Target, a BLUF domain-containing protein from Stenotrophomonas: MNALVRNEAIVFVSATVAELSPQHLTRIMSDAARFNREAGVNGVTLFDGARFLSYLEGTTDNLSAAFLRASASTSHTELVILADGRIGPCRLPHWPMRCL

Starting minibinder, 83 residues: QSDIFKAVLFLFLLMYKKEFPDKEEAKEFLGNDDLADEFYEIYKEALKNNPGDEEKTQLEFFSRAIDLLIKRKKKKKKKKKKQ

The two are predicted to dock like this:
């Protein structure tokens, strides 16, 4: 019945607001994971001390909701989309938001 | 699927596995020899700048790789825009 579900992905970079504590970073990732789990979105992010590189995948509507939440977050600024599009099957494990 | 998707997945695989593949494996994965060469040069410089410190090497590499991808995205957008 749902064999034709189409998955999409979006990749974006954003800059942190000044000086994230480790506790604040953990809270940001927990909040993202909670939202993405409920939205049915998988995500992974890399943080280099100043910028996040983030990849989200899911169905079109689910991905739109998760991306809107991410783009409205006050934890980061200057969001730049690097790529988006269809991906076929999901590429990640069921990680609602994994910080590597 | 764009070069950028492959490049980002490559970066995630590197950070997840904590292992930089050889240059030919990188070229095959990325499907873009110039991009693979640029990533490899960044990695070599990051190793040189952070001897014996794998974590700092990876962070420097990642930060510079993001800069490269942003620059390449900007170049592609300008090329596609008609005057």
């Amino acid at each position: 019945m749902n064999a034709l579900v189409r998955n999409e992905a979006i990749v974006f970079v954003s800059a942190t607001v000044a000086e994230l504590s480790p506790q604040h970073l953990t809270r940001i990732m927990s909040d993202a994971a909670r939202f993405n789990r409920e939205a049915g979105v998988n995500g992974v992010t890399l943080f280099d001390g100043a910028r996040f590189l983030s990849y989200l995948e899911g169905t079109t509507d689910n991905l739109s909701a998760a991306f809107l939440r991410a783009s409205a977050s006050t934890s980061h600024t200057e969001l730049v989309i690097l790529a988006d599009g269809r991906i076929g099957p999901c590429r990640l494990p069921h990680w609602p938001m994994r910080c590597l | 699927q764009s070069d950028i998707f492959k490049a980002v997945l490559f970066l995630f695989l590197l950070m997840y596995k904590k292992e930089f593949p050889d240059k030919e494996e990188a070229k095959e994965f990325l499907g873009n020899d110039d991009l693979a060469d640029e990533f490899y040069e960044i990695y070599k410089e990051a190793l040189k700048n952070n001897p014996g410190d794998e974590e700092k090497t990876q962070l420097e590499f990642f930060s510079r790789a993001i800069d490269l991808l942003i620059k390449r995205k900007k170049k592609k957008k300008k090329k596609k825009k008609k005057q």

The site is a largely hydrophobic β-sheet face with its bordering loops. Helix 1 of the binder lies across the target's Val11, Val44, Leu46, Leu53 and Tyr55, while helix 4 meets the target's Val13, Asp48, Arg51 and Leu82. All structures and binding effects described here are inferred by computation, not observed in experiments. Each round mutates the baseline, the best design up to that point, and is compared with it.

## Round 1

In silico, mutating phenylalanine 12 to leucine and glutamate 19 to glycine should lower affinity. The binder's Phe12, in helix 1, spans the target's Val44, Thr45, Leu46, Leu53, Tyr55 and Leu100, whereas leucine keeps only Val44, Leu46 and Leu100. The binder's Ser63 also loses its hydrogen bond to the target's Asp48. Loop position 19 makes no lasting contact, so reduced packing in this pose is a plausible cause.

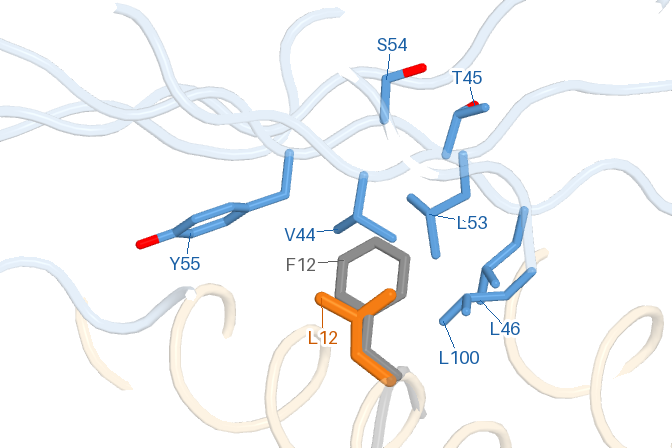
Phenylalanine 12 to leucine, with the old side chain in gray, the new in orange and target residues, including Val44, Leu46 and Tyr55, in blue. Each close-up shows one of several predicted models, with close polar atoms joined by dashes; the text follows the consensus of the predictions, so the two can differ.

## Round 2

Engineered into the baseline, phenylalanine 12 to leucine, lysine 18 to phenylalanine and glutamine 58 to lysine are predicted to loosen binding. This time the binder's Leu12 retains the target's Val44, Tyr55 and Leu100 but gives up Thr45, Leu46 and Leu53. Binder positions 18 and 58 do not engage the target, which again casts suspicion on leucine.

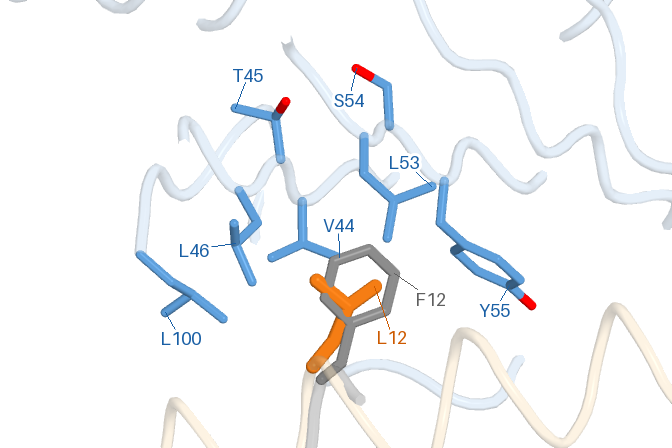
Phenylalanine 12 to leucine, beside the target's Val44, Leu53, Tyr55 and Leu100.

## Round 3

With isoleucine 4 to leucine, methionine 15 to isoleucine and aspartate 67 to tryptophan, the modelled hold on the target is much looser. The binder's Asp67, in helix 4, forms a salt bridge with the target's Arg51, which neutral tryptophan can only rest against. In helix 1, Leu4 loses the target's Ala83, while Ile15 adds Leu100 to its Leu46 contact. The lost charge pair may outweigh the added packing.

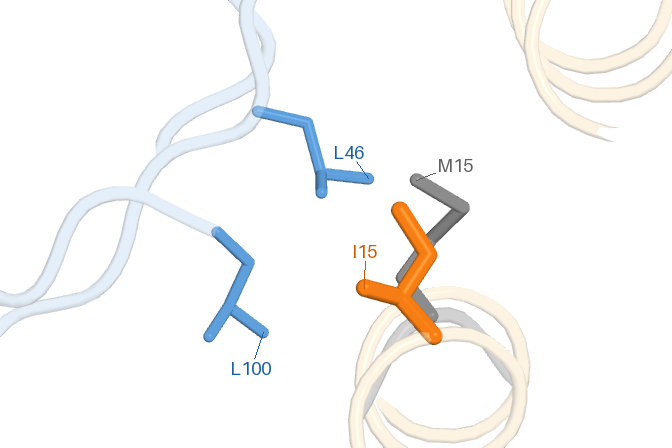
Methionine 15 to isoleucine, beside the target's Leu46 and Leu100.

## Round 4

Mutating isoleucine 4 to phenylalanine, alanine 65 to glycine and aspartate 67 to threonine severely compromises predicted affinity. The binder's Phe4 only grazes the target's Leu82 and Ala83, where isoleucine packs well. Thr67 hydrogen-bonds to the target's Arg51 but offers no countercharge. Gly65 has no stable target contact and may destabilize helix 4, so any of these mutations could contribute.

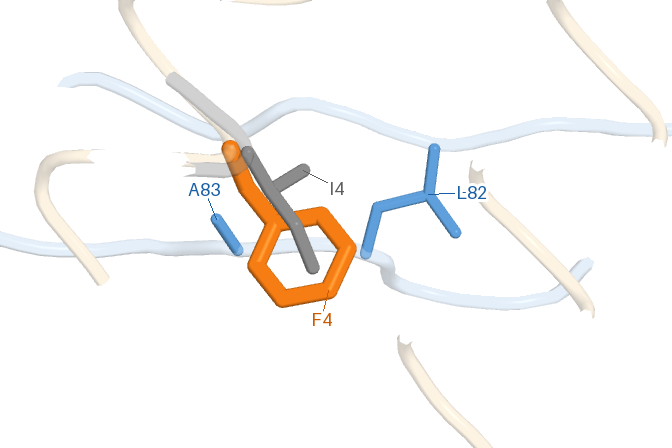
Isoleucine 4 to phenylalanine, beside the target's Leu82 and Ala83.

## Round 5

Here isoleucine 4 to phenylalanine and aspartate 67 to tryptophan sharply lower predicted binding. The variant cannot be placed reliably, so its contacts are unknown. Bulky rings replace both a snug aliphatic contact with the target's Leu82 and Ala83 and the salt bridge to its Arg51, possibly unseating both helices.

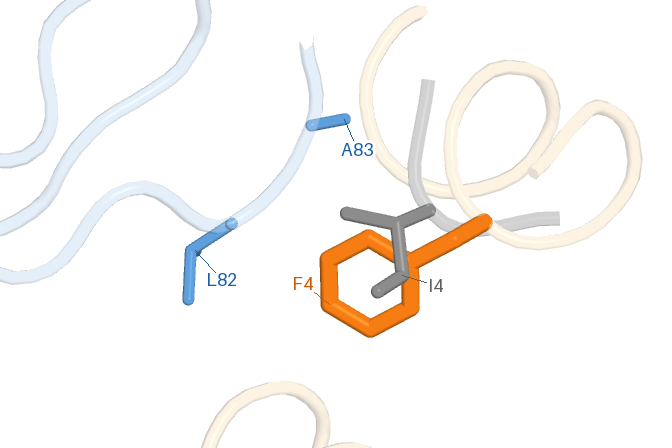
Isoleucine 4 to phenylalanine, with the target's Leu82 and Ala83.

## Round 6

The binder is altered by serine 63 to glutamate and leucine 69 to tyrosine. Its predicted grip is thereby greatly loosened, and no dependable binding mode emerges. In the baseline, Ser63 of helix 4 hydrogen-bonds to the target's Asp48 and Arg51, while Leu69 merely brushes the target's Leu82. A longer, negative side chain could crowd this polar site and repel Asp48.

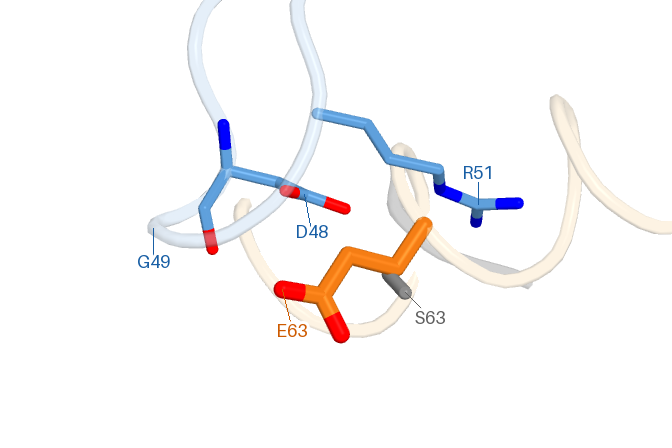
Serine 63 to glutamate, overlaid on the baseline pose, near the target's Asp48, Gly49 and Arg51.

## Round 7

In silico, valine 8 to glutamate and leucine 11 to alanine should lower affinity considerably, and the variant's position on the target is uncertain. The binder's Val8 sits on the target's Val11 and Leu53, where a carboxylate would probably be costly to bury. The binder's Leu11 has only slight contact with Leu53, although shortening it could affect the fold.

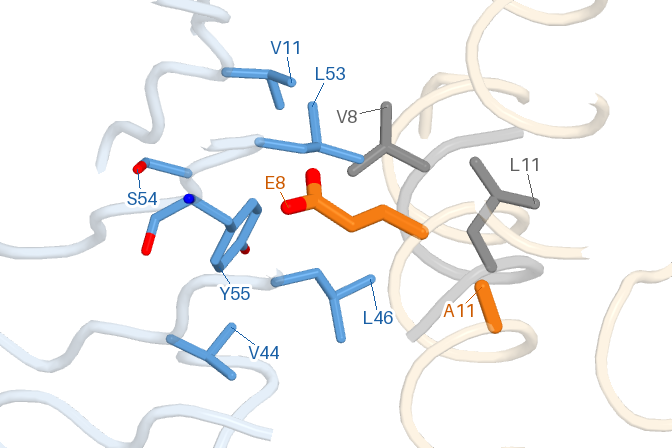
Valine 8 to glutamate and leucine 11 to alanine, near the target's Val11, Leu53 and Tyr55.

## Round 8

Introduced into the baseline, leucine 9 to methionine and lysine 73 to alanine are expected to tighten binding. The binder's Met9 keeps leucine's contact with the target's Tyr55. Ala73 still meets the target's Leu82 but gives up a hydrogen bond to the Ile81 backbone. Elsewhere in helix 4, Ile66 gains the target's Asp48 and Ile70 its Val13, while Ser63 loses its bond to Asp48. A slight reseating of this helix may explain the gain. Both mutations enter the baseline.

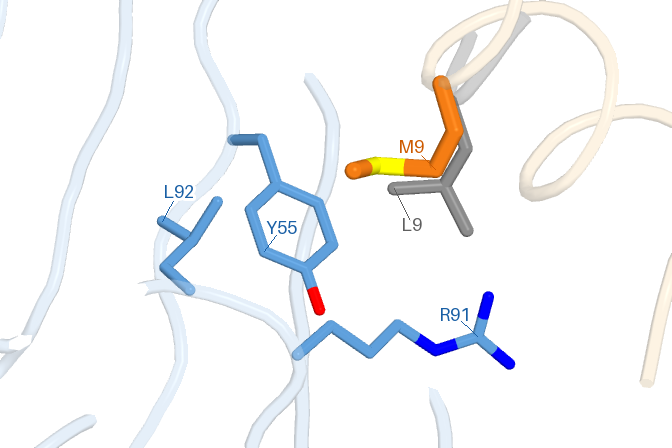
Leucine 9 to methionine, near the target's Tyr55, Arg91 and Leu92.

## Round 9

Judged against the baseline, the variant with phenylalanine 5 to tyrosine and alanine 73 to valine has a predicted hold that is neither firmer nor looser. The binder's Tyr5 keeps the ring contacts with the target's Ala9, Val11, Tyr55, Ala83 and Asp84, reaches Ile87, and hydrogen-bonds to the Ala9 and Gly85 backbones. These bonds may only repay the cost of removing water from the hydroxyl. Val73 touches the target's Leu82 as alanine does. Neither mutation is kept.

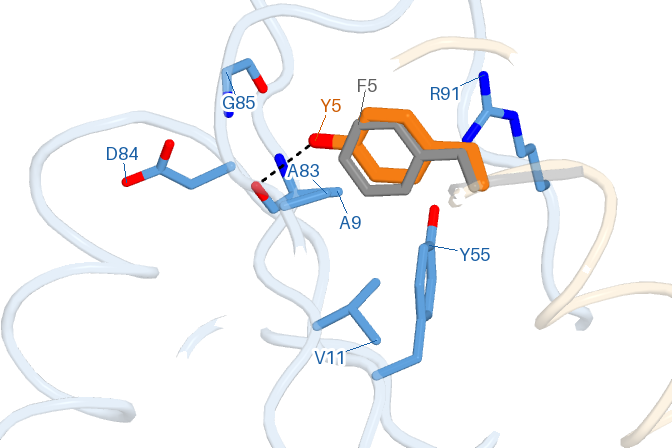
Phenylalanine 5 to tyrosine, among the target's Ala9, Val11, Tyr55 and Gly85.

## Round 10

Mutating phenylalanine 12 to arginine, serine 63 to aspartate and leucine 69 to methionine badly compromises computed affinity. The binder's Arg12 brings charge to a hydrophobic patch and retains only the target's Val44. Asp63 gains a salt bridge to the target's Arg51 but lies close to the like-charged Asp48. Met69 reaches the target's Leu53, apparently too little to offset these poorly placed charges.

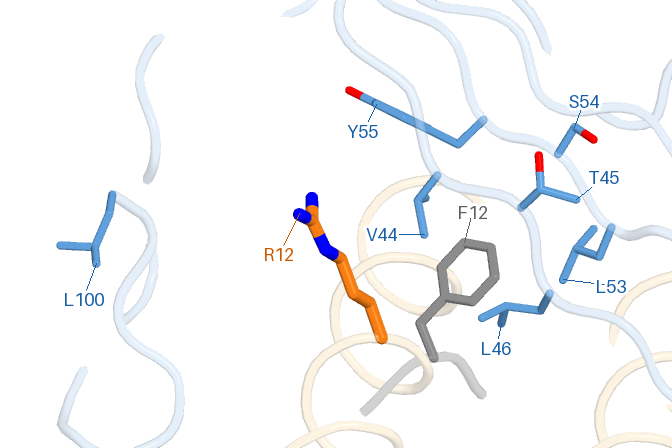
Phenylalanine 12 to arginine, beside the target's Val44, Leu46, Tyr55 and Leu100.

## Round 11

Here tyrosine 16 to leucine and isoleucine 66 to valine keep predicted binding about steady. The binder's Leu16 meets the target's Trp95 and Leu100 just as tyrosine does, suggesting that a ring is unnecessary. Val66 loses the target's Asp48 but holds Val13, Arg51 and Leu53. The baseline is unchanged.

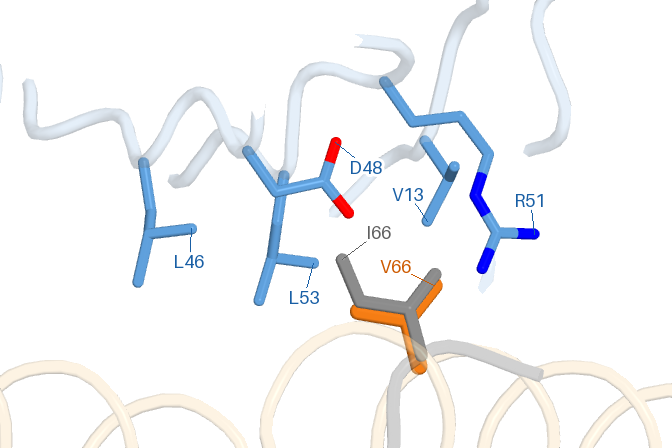
Isoleucine 66 to valine, among the target's Val13, Asp48, Arg51 and Leu53.

## Round 12

The binder is altered by phenylalanine 5 to tyrosine and aspartate 67 to tryptophan. Its modelled grip is thereby loosened substantially. The binder's Tyr5 repeats its contacts from round 9, where it appears harmless, so tryptophan is the likely cause. Trp67 hardly reaches the target's Arg51, the salt bridge is gone, and neighboring Ile66 loses Arg51 too.

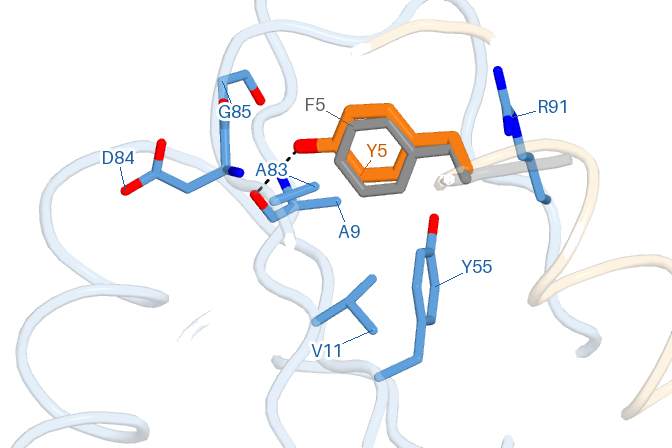
Phenylalanine 5 to tyrosine, with the target's Ala9, Tyr55, Ala83 and Gly85.

## Round 13

In silico, isoleucine 4 to leucine, phenylalanine 62 to tryptophan and leucine 69 to proline should lower affinity steeply. The binder's Trp62, in helix 4, extends from the target's Leu46 to Phe47 and Asp48, but Ile66 loses the target's Val13, Asp48 and Arg51. Leu4 only skims the target's Leu82 and Ala83, and Pro69 makes no lasting contact. Proline may kink helix 4, or the larger ring may displace it.

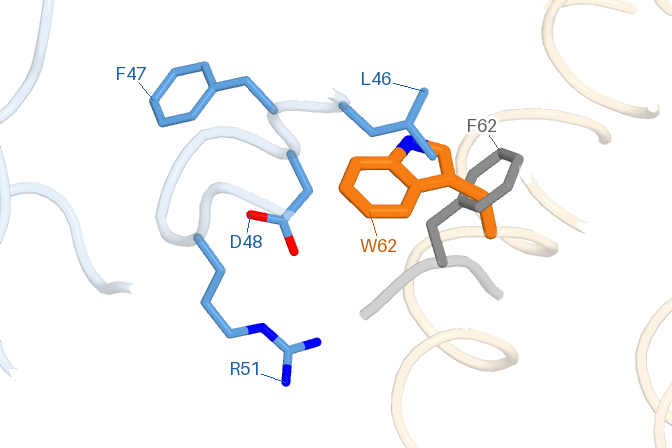
Phenylalanine 62 to tryptophan, beside the target's Leu46, Phe47 and Asp48.

## Round 14

Engineered into the baseline, glutamine 1 to tryptophan and phenylalanine 62 to methionine are predicted to loosen binding. The binder's previously unengaged N-terminal residue now lies against the target's Ile87 and Arg91, and Met62 adds the target's Phe47 and Asp48 to Leu46. Although the binder's Val8 loses the target's Leu53, the changes are mostly gains and do not readily explain the result.

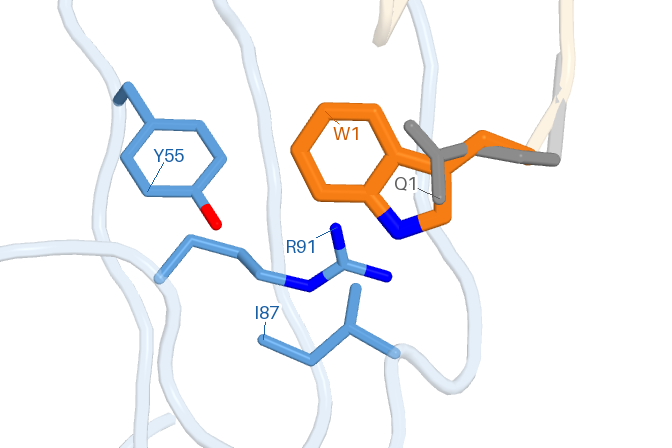
Glutamine 1 to tryptophan, near the target's Tyr55, Ile87 and Arg91.

## Round 15

With aspartate 67 to methionine and alanine 73 to asparagine, the computed hold is far looser than the baseline's. The binder's Met67 touches the target's Arg51 without pairing with its charge. The binder's Ser63 loses a backbone hydrogen bond to Arg51, and Ile66 loses Arg51 and Asp48. Asn73 still contacts the target's Leu82, so disruption around the arginine seems the likelier cause.

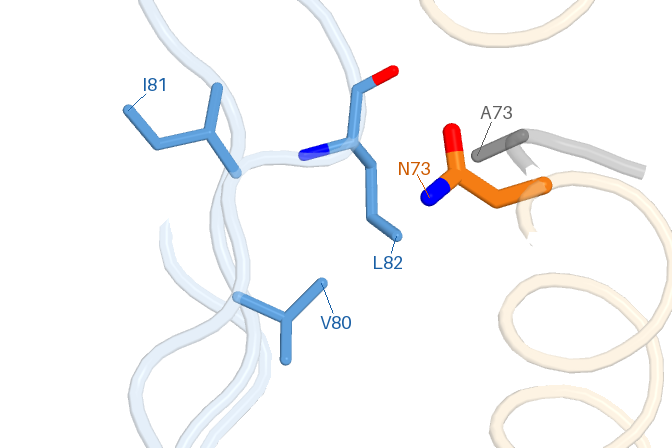
Alanine 73 to asparagine, near the target's Val80, Ile81 and Leu82.

## Round 16

Mutating serine 2 to glutamate and phenylalanine 62 to leucine boosts predicted affinity. The binder's Ser2 scarcely meets the target's Ala83, whereas Glu2 forms a salt bridge with its Arg91. Leu62 contacts the target's Leu46, Phe47 and Asp48. Tryptophan and methionine reach those same residues in less favored variants, so the new charge pair is the more tempting explanation, though it is not tested alone.

Helix 1 also changes its contacts. Ile4 gains the target's Val11, Phe5 its Ile87 and Met9 its Leu92, while Phe12 leaves the target's Thr45, Leu53 and Tyr55. Both mutations are carried forward.

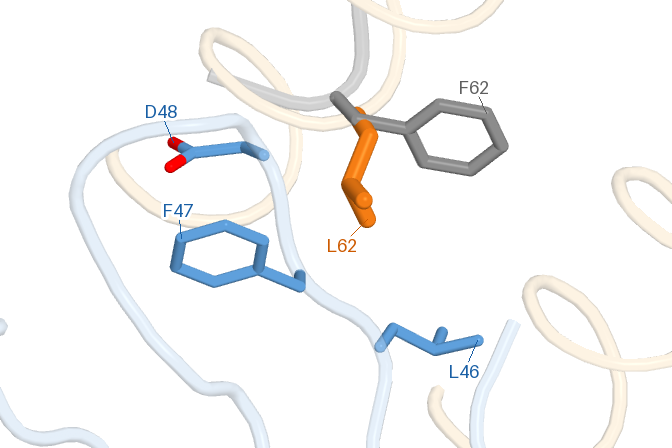
Phenylalanine 62 to leucine, beside the target's Leu46, Phe47 and Asp48.

## Round 17

Here isoleucine 4 to alanine and phenylalanine 5 to leucine lower expected binding. The binder's Ala4 is too short to pack well on the target's Val11 and Ala83. Leu5 keeps the target's Ala9 and Tyr55 but loses Val11, Ala83, Asp84, Ile87 and Arg91. The smaller pair probably leaves this part of the sheet poorly covered.

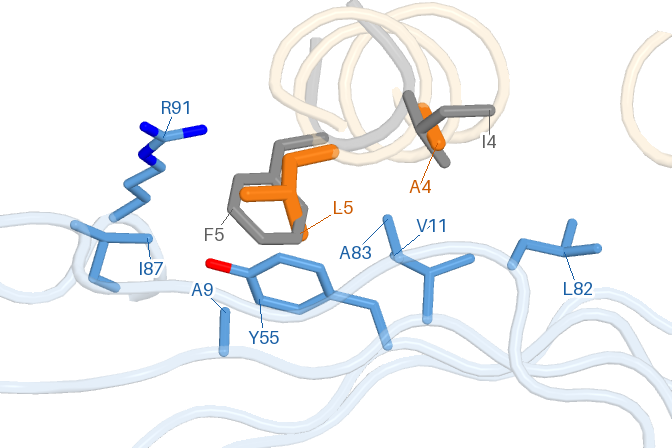
Phenylalanine 5 to leucine and isoleucine 4 to alanine, near the target's Ala9, Val11, Tyr55 and Ala83.

## Round 18

The binder is altered by glutamine 1 to serine, phenylalanine 12 to valine and tyrosine 16 to lysine. Its predicted grip is thereby tightened. The binder's Ser1 preserves a hydrogen bond to the target's Asp84 backbone. Val12 keeps the target's Val44, Trp95 and Leu100 but loses Leu46 and Arg98, and the binder's Leu11 picks up Leu46. Lys16 packs against the target's Trp95 and Leu100, better than the marginal tyrosine, despite the like charge of nearby Arg98.

Unlike in rounds 1 and 2, the baseline's Phe12 is already clear of the target's Leu53 and Tyr55, so shrinking it may cost less and let its neighbors settle closer. No mutation can be credited individually, and all three join the baseline.

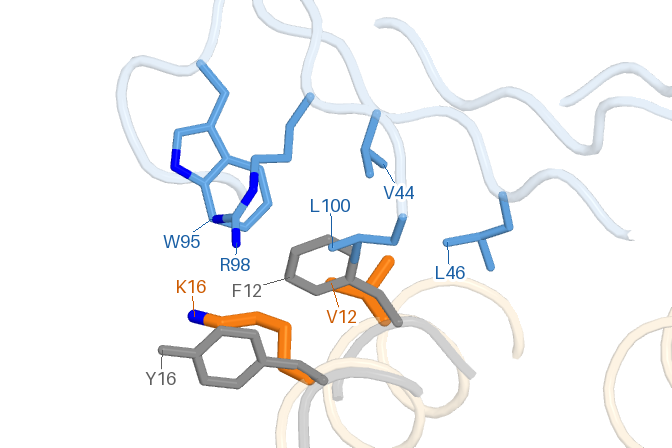
Phenylalanine 12 to valine and tyrosine 16 to lysine, near the target's Val44, Trp95, Arg98 and Leu100.

## Round 19

In silico, phenylalanine 5 to arginine, lysine 16 to glutamine and aspartate 67 to proline should lower affinity. The binder's Arg5 hydrogen-bonds to the target's Asp84 and Arg86 backbones but abandons Ala9, Val11 and Ala83. Gln16 keeps the target's Trp95 and Leu100 without the charge conflict. Pro67 loses the salt bridge to the target's Arg51, and Ser63 loses side-chain bonds to Asp48 and Arg51. Losses on both helices probably dominate.

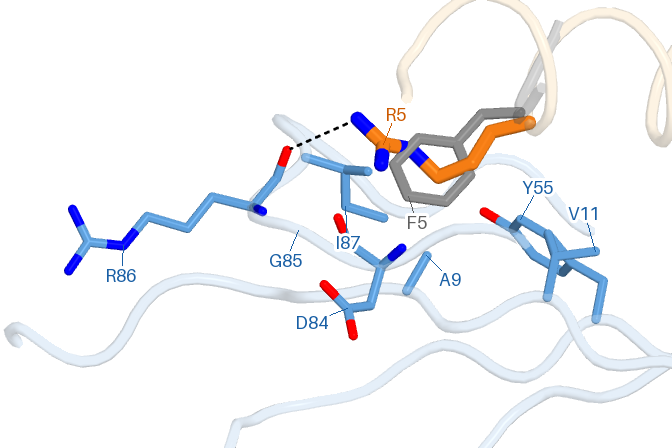
Phenylalanine 5 to arginine, among the target's Val11, Tyr55, Asp84, Arg86 and Ile87.

## Final design

The best design is that of round 18: SEDIFKAVMFLVLLMKKKEFPDKEEAKEFLGNDDLADEFYEIYKEALKNNPGDEEKTQLEFLSRAIDLLIKRAKKKKKKKKKQ

It carries Ser1, Glu2, Met9, Val12, Lys16, Leu62 and Ala73 from rounds 8, 16 and 18. Its interface is modelled with confidence, and it is predicted to bind far better than the starting design.

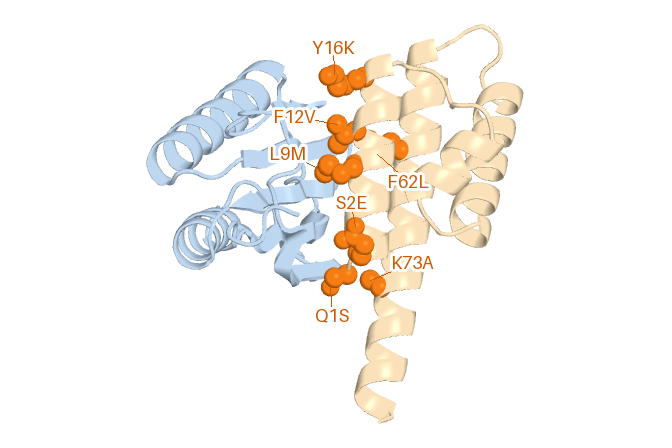
The whole final complex, with the target in pale blue, the binder in pale orange and side chains that differ from the start as orange spheres.

## What the target favors

The predictions favor a hydrophobic helix 1 face over the target's Val11, Leu53 and Tyr55, with isoleucine at binder position 4, an aromatic ring at 5, valine at 8 and methionine at 9. Position 12 appears to need a nonpolar side chain whose best size depends on its context. Position 16 accepts varied side chains that can lie against the target's Trp95 and Leu100.

They also favor acidic partners for the target's arginines: Asp67 for Arg51 and, on thinner evidence, Glu2 for Arg91. Every variant that replaces Asp67 is predicted to bind less well, although each carries other mutations. The rest of helix 4 is best served by a small, neutral serine at 63 between the target's Asp48 and Arg51, aliphatic residues at 62 and 66, and a small nonpolar residue at 73.

The predictions argue against charge at binder positions 5, 8 and 12, acids at 63, and proline within helix 4. Extra contacts alone do not guarantee a predicted gain, and because the mutations come in groups, each of these preferences remains an inference.